Mutating an antibody Fv against a DUF4242 protein

The starting design is an antibody Fv modelled against a DUF4242 domain-containing protein from Desulfobulbaceae. Its VH gathers around a target loop and the neighboring strands, while its VL lies across a strand and the flanking helices.

Target sequence: MAEEKIRFLPYEQAAELVAAIQEEEDIDNPDRHILTVYNHEDRAICWFDFDEVMHDAGITGMSEASRQTVTDYVLHRIPDWVQGK

Starting design: VH: DVQLQESGPSLVKPSQTLSLTCSVTGDSITNRIWSWIRKFPGNRLEYMGYVHYSGRAYYNPSLKSRISITRDTSKNQYYLDLNSVTTEDTATYYCANQMGKYWGQGTLVTVSA VL: DIVLTQSPATLSVTPGNSVSLSCRASQSIYLFLHWYQQKSHESPRLLIKAASTLVSGIPSRFSGSGSGTDFTLSINSVETEDFGMYFCQQTFNLPFTFGGGTKLEIK

A model of the two together, with the target as the first chain:
Amino acid sequence: MAEEKIRFLPYEQAAELVAAIQEEEDIDNPDRHILTVYNHEDRAICWFDFDEVMHDAGITGMSEASRQTVTDYVLHRIPDWVQGK
Amino acid sequence: DVQLQESGPSLVKPSQTLSLTCSVTGDSITNRIWSWIRKFPGNRLEYMGYVHYSGRAYYNPSLKSRISITRDTSKNQYYLDLNSVTTEDTATYYCANQMGKYWGQGTLVTVSA
Amino acid sequence: DIVLTQSPATLSVTPGNSVSLSCRASQSIYLFLHWYQQKSHESPRLLIKAASTLVSGIPSRFSGSGSGTDFTLSINSVETEDFGMYFCQQTFNLPFTFGGGTKLEIK
Repeated sequence: MAEEKIRFLPYEQAAELVAAIQEEEDIDNPDRHILTVYNHEDRAICWFDFDEVMHDAGITGMSEASRQTVTDYVLHRIPDWVQGK
Repeated sequence: DVQLQESGPSLVKPSQTLSLTCSVTGDSITNRIWSWIRKFPGNRLEYMGYVHYSGRAYYNPSLKSRISITRDTSKNQYYLDLNSVTTEDTATYYCANQMGKYWGQGTLVTVSA
Repeated sequence: DIVLTQSPATLSVTPGNSVSLSCRASQSIYLFLHWYQQKSHESPRLLIKAASTLVSGIPSRFSGSGSGTDFTLSINSVETEDFGMYFCQQTFNLPFTFGGGTKLEIK
């Protein structure tokens, strides 16, 4: 069956591609808090489950320091398939 | 190509509501995030807020109780309403997409008795 | 709010010479820093996105560098059409904020 391995963009490419990362409520599932990634054309290119990011990064609450950690986590994990959009 | 045009009154009295329209041509307003930015005398720029293509809005906390940003997709327009204005709201008001690729020409709004 | 401090406030230059404009952020903003030019009676014009990426249609004499807290806009061989205001903007956190600007003027 098809391979499900995800490849990530090199950090430098991700950092140039991403214009903003914003905390949002998922429109289709309001109990889910997400981090939406926007490019420089105002378009959402991918998203992350907020609670999963916090858990994986070992963060218990959002602060200036944890915002930095979240941003670094996200920029290292931008899937390469966003480029085919 | 994409063009933005602000319209509205150039003079507003204190305590009234400042209402502006941004007319967008060359693209659907449902394709981008659309912002209002103002430039005060003395060249200070302030990001006022946006309306998202889903219809959600964000407002700068400094303006939250006074600001509303809405849209009408059938007219391809979005709007700024700023309530209870004072002379400190005198500025040039710009519409722009969130990431600043397209800007309107700007409209000077003076708040004066 | 994230404060962006631009220096110098005014920079006088003879056309043909090169200049550098500074923008300093009050906290790390990674590469979420953008540069705008604004001439008298005109709208802002985006020059550089993501600290160093030149926007399509902008002359190659403009360049950007830096990351984190310290950012530089460089103009190699300034032309008379380059005079005006320059602003940096951050999109790391809402509300987005602008620097106070640098006025580039003819010496």

All structures and binding effects here are computed predictions, and none is measured. Numbering is sequential along each chain. Antibody residues are marked VH or VL, and unmarked residues are the target's. Each candidate adds one mutation to the reference, the best design so far, beginning with the starting design.

VH R32 forms a salt bridge and a hydrogen bond with E41 and rests against D42. What does VH R32E do? The candidate scores far below the reference. The glutamate finds a salt bridge with R43 but sits near the like-charged D42. Repulsion and the lost E41 pairing probably outweigh that gain.

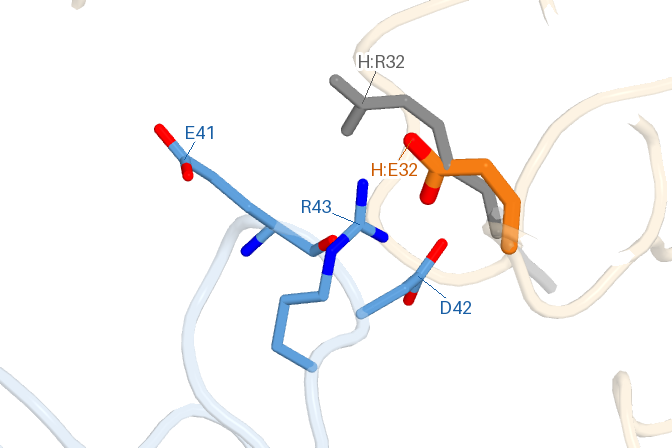
VH R32E near E41, D42 and R43, with the old side chain gray, the new one orange and target residues blue. Dashes in these pictures mark polar contacts in a single prediction; only those that persist from model to model count as bonds in the text.

VL F92 packs against R67 and T71, and its backbone hydrogen-bonds to R67. How does VL F92W fare? It scores far below the reference. No reliable pose emerges, perhaps because the double ring is too bulky beside this helix.

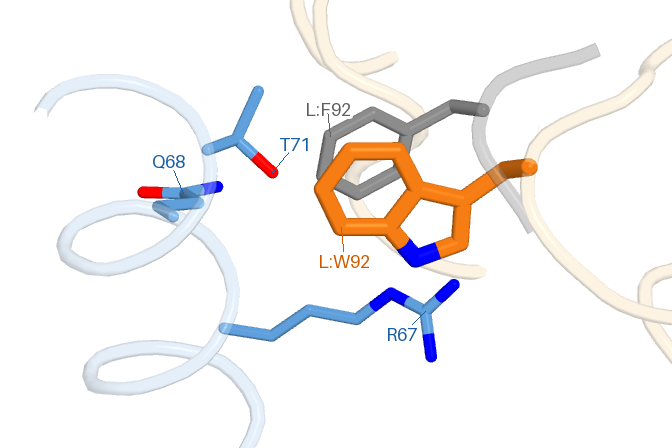
VL F92W with R67, Q68 and T71.

VL A50 lies against E16. What follows from VL A50Y? The score falls far below the reference, and the model cannot place the antibody with confidence. The gap that holds a methyl group may be too tight for a ring.

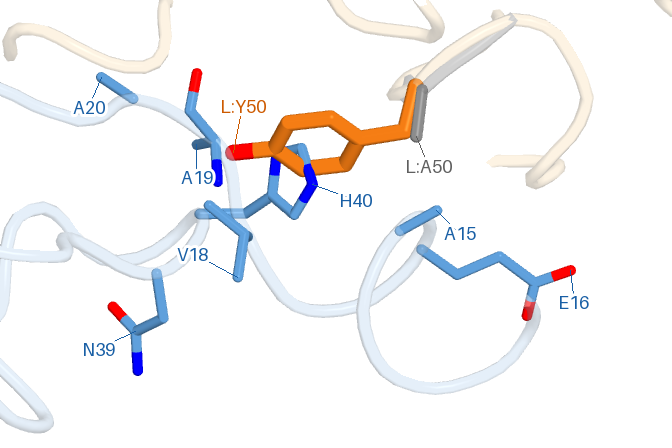
VL A50Y, overlaid on the reference pose, with A15, E16, A19 and H40 among the target residues.

VH M99 contacts A19, H40 and D42, with a backbone hydrogen bond to D42. How does VH M99L compare? It scores below the reference. Leucine keeps all these contacts, so they do not explain the drop. Elsewhere, VH I33 loses D42 and VH Y53 loses A44 while other hydrogen bonds form, suggesting a small shift in fit.

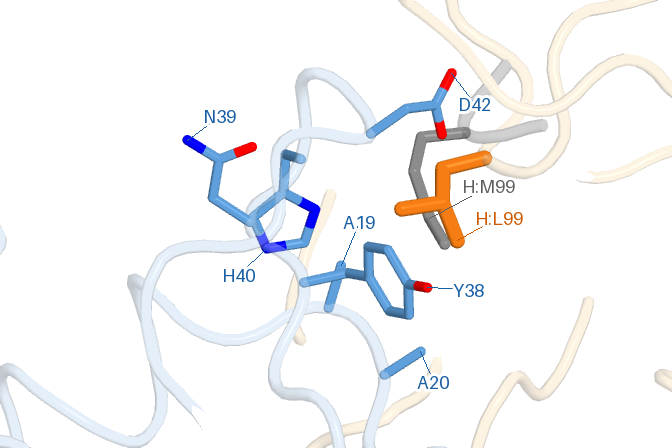
VH M99L with A19, H40, D42 and nearby target residues.

VL L31 rests on A15. What happens with its isomer, in VL L31I? This candidate scores far below the reference and has no dependable pose. Isoleucine branches right next to the backbone, which may disturb the CDR-L1 loop.

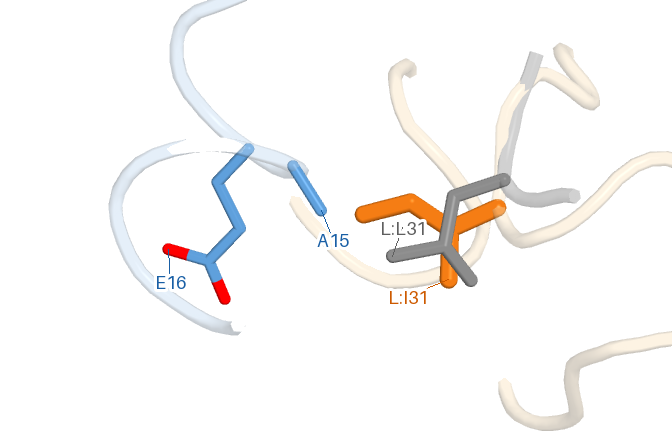
VL L31I with A15 and E16.

VL F92Y adds a hydroxyl to the ring lying against R67 and T71. Where does it land? It scores above the reference and takes its place. Tyrosine keeps that packing, VL Y30 gains a hydrogen bond to D72, and VL N93 meets R67, although VL S28 loses its bond to Q68. The hydroxyl has no evident partner, so the benefit may come from how the neighbors settle.

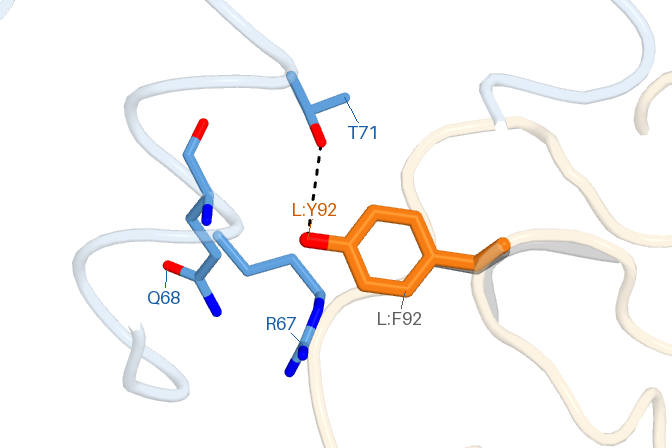
VL F92Y with R67, Q68 and T71.

What about VL L31R, which replaces the leucine on A15 with a long, positive side chain? The candidate scores above the reference, and the mutation is carried forward. Arginine forms a salt bridge with E12, while VL T53 engages E16 and VL F32 reaches L75. A flexible cation, unbranched near the backbone, seems well suited to this acidic helix.

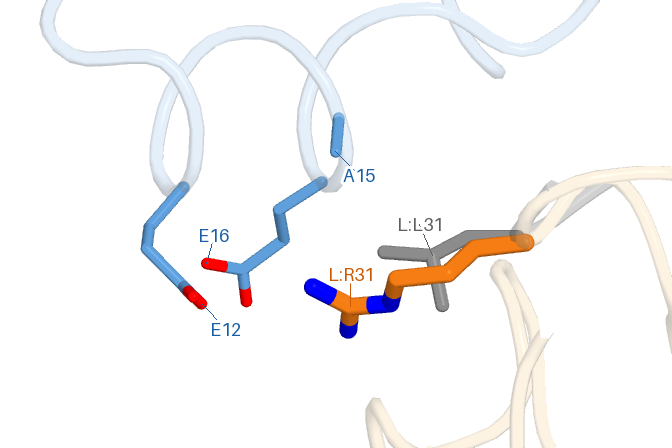
VL L31R with E12, A15 and E16.

VL T91 hydrogen-bonds to the backbone of A19. How does VL T91N, another polar residue, perform? It scores far below the reference, with the pose left uncertain. Hydrogen bonds depend on distance and angle, and the longer amide probably cannot stand in for the hydroxyl.

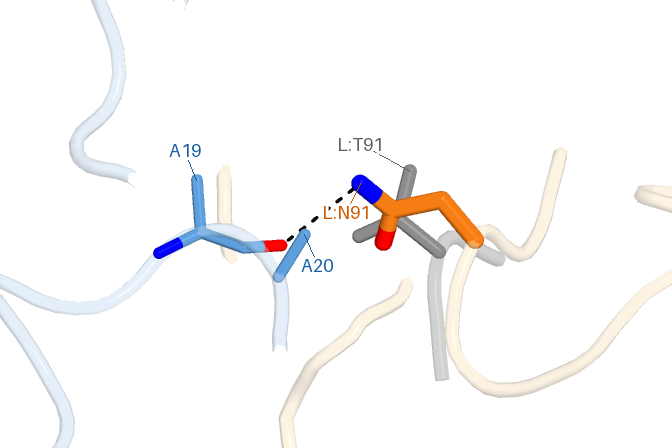
VL T91N with A19 and A20.

VL Y92 now lies against R67 and T71. What does VL Y92I bring? A score far below the reference. Isoleucine only grazes I21, Q22 and T71, and VL Y30 loses D72. Hydrophobicity alone apparently cannot replace a flat ring here.

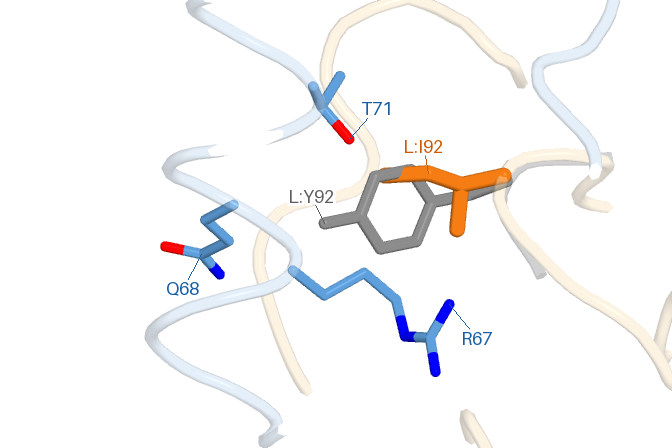
VL Y92I with R67, Q68 and T71.

And VL Y92D, which puts an acid at that same contact with R67 and T71? It scores far below the reference, and no convincing complex is predicted. Any attraction to R67 seems unable to make up for the missing ring.

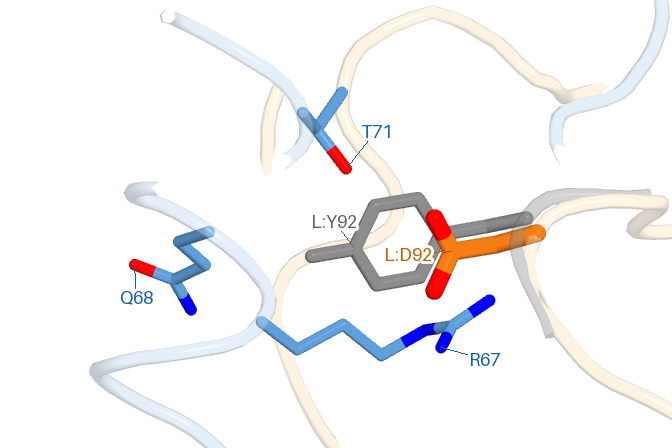
VL Y92D with R67, Q68 and T71.

VL Y30 covers Q68, T71 and D72, hydrogen-bonding to D72 and the backbone of Q68. What is the effect of VL Y30K? The result is far below the reference, without a trustworthy pose. Lysine could in principle pair with D72, but it lacks the broad face that probably seats tyrosine on this helix.

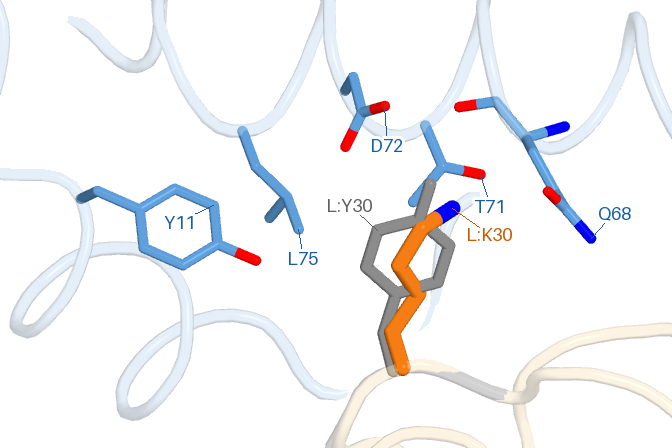
VL Y30K, overlaid on the reference pose, with Y11, Q68, T71, D72 and L75.

VL F32 sits among V18, A19, A20, I21 and L75. How does VL F32I do in this hydrophobic patch? It scores far below the reference. Isoleucine merely brushes V18 and A19, and VL T53 loses E16. The shorter side chain likely leaves the patch underfilled.

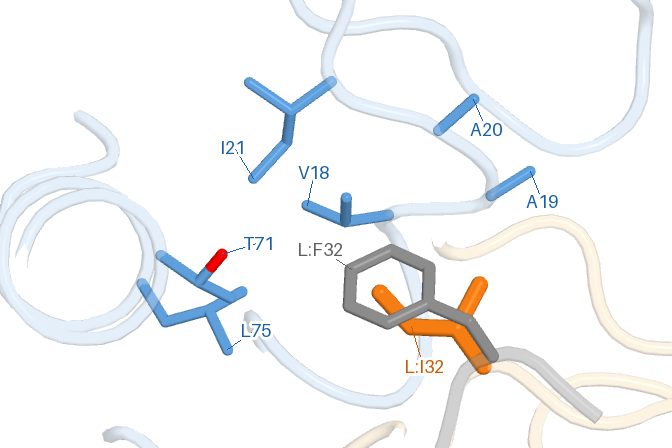
VL F32I with V18, A19, A20, I21, T71 and L75.

VH K101 makes a salt bridge with E41. What comes of VH K101S? It scores about level with the reference, which stays unchanged. Serine loses the bridge and only skims H40. That pairing seems to add little, possibly because VH R32 also engages E41.

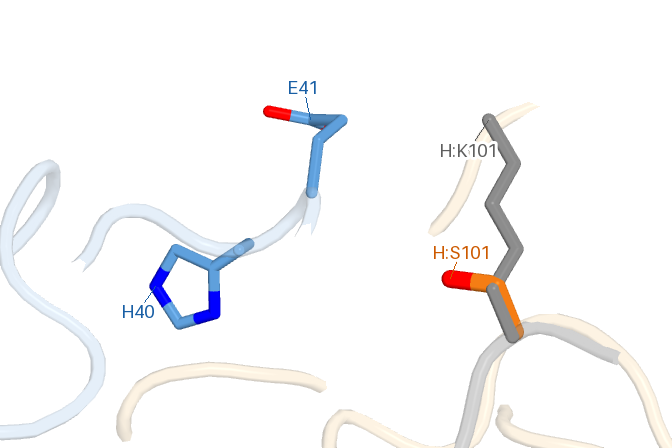
VH K101S with H40 and E41.

VL Y92W swaps the ring against R67 and T71 for a larger one. How does it score? Far below the reference, with no settled pose. Tryptophan has now fared poorly here in two backgrounds, supporting the idea of a size limit.

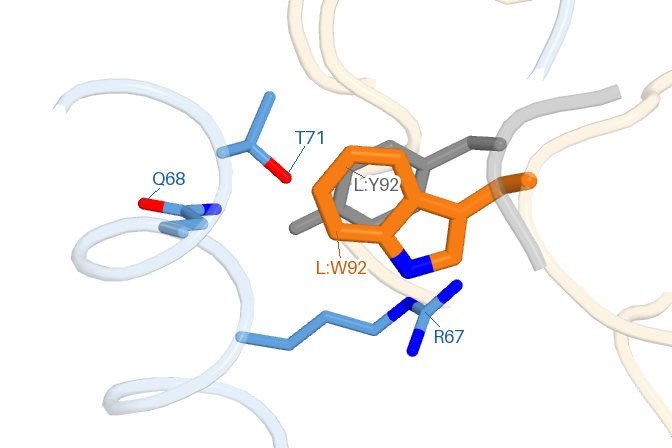
VL Y92W with R67, Q68 and T71.

VL F96 makes only glancing contact with Q22. What happens with VL F96P? The candidate scores below the reference. Proline has no lasting target contact, and VL F32 loses L75. The phenylalanine may support the surrounding loops, or proline may constrain CDR-L3 unfavorably.

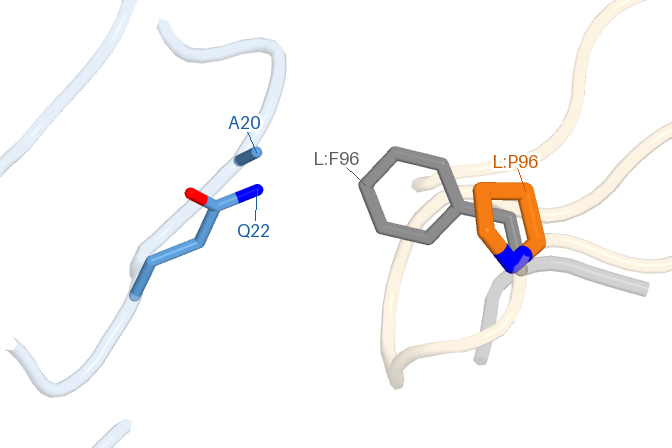
VL F96P with A20 and Q22.

VL F32W enlarges the ring that spans V18 to I21 and L75. What is the result? It scores far below the reference, and its placement is unreliable. Taken with the isoleucine result, this suggests a patch closely matched to phenylalanine.

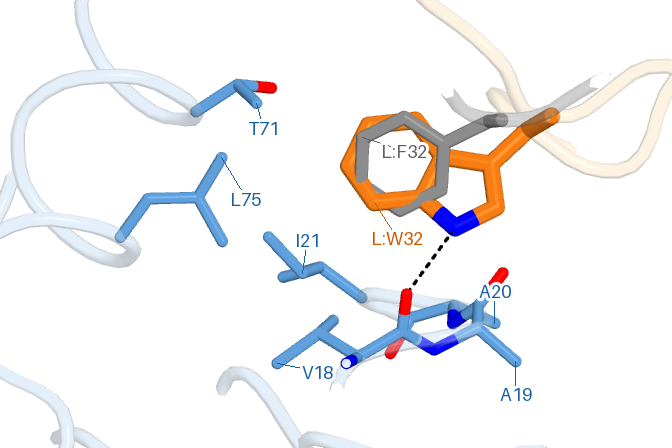
VL F32W with V18, A19, A20, I21, T71 and L75.

VH Q98 lightly touches Q22 and D42. Where does VH Q98W end up? It scores above the reference and replaces it. Tryptophan packs against A20, Q22, Y38 and D42, and its backbone hydrogen-bonds to D42. VH I33 also gains a backbone bond to D42, while VH Y50 loses its bond to Q22. The large ring probably fills space that glutamine left open.

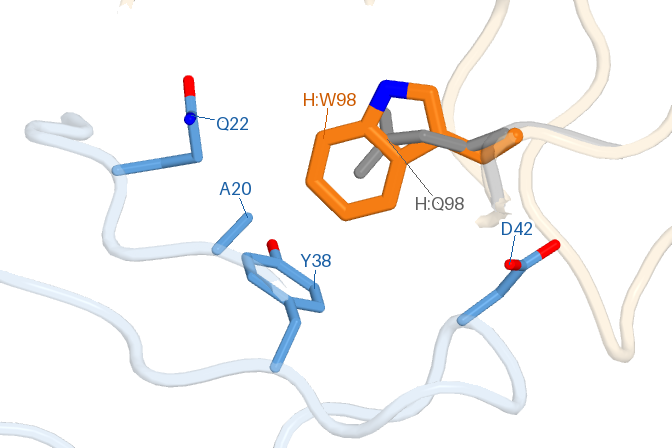
VH Q98W with A20, Q22, Y38 and D42.

The best design overall therefore carries VL F92Y, VL L31R and VH Q98W. It scores far above the starting design, and its interface is predicted with confidence.

Final design: VH: DVQLQESGPSLVKPSQTLSLTCSVTGDSITNRIWSWIRKFPGNRLEYMGYVHYSGRAYYNPSLKSRISITRDTSKNQYYLDLNSVTTEDTATYYCANWMGKYWGQGTLVTVSA VL: DIVLTQSPATLSVTPGNSVSLSCRASQSIYRFLHWYQQKSHESPRLLIKAASTLVSGIPSRFSGSGSGTDFTLSINSVETEDFGMYFCQQTYNLPFTFGGGTKLEIK

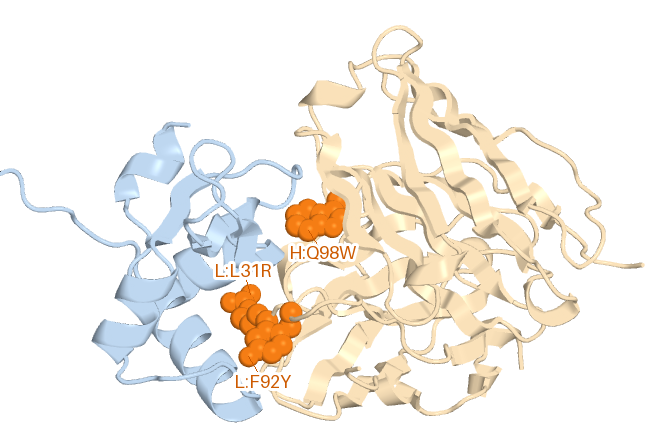
The whole final complex, with the target pale blue, the binder pale orange and side chains that differ from the start as orange spheres.

The predictions favor aromatic side chains sized to each site. Phenylalanine at VL 32 suits the hydrophobic patch of V18 to I21 and L75, and tryptophan at VH 98 suits the surface between A20, Q22, Y38 and D42. Tyrosines at VL 30 and VL 92 cover the helix from R67 to D72, with phenylalanine the second choice at VL 92.

Around these rings, the models favor arginine at VL 31 facing E12 and at VH 32 facing E41 and D42, whereas the charge at VH 101 appears dispensable. They also prefer keeping threonine at VL 91 for the A19 backbone, alanine at VL 50, methionine at VH 99 and phenylalanine at VL 96.

They argue against an acid at VH 32, isoleucine at VL 31, oversized rings at VL 32, 50 or 92, and giving up the ring at VL 30, 32 or 92. Extra bulk is predicted to help where a side chain has room to spare, and to hurt where the fit is already close.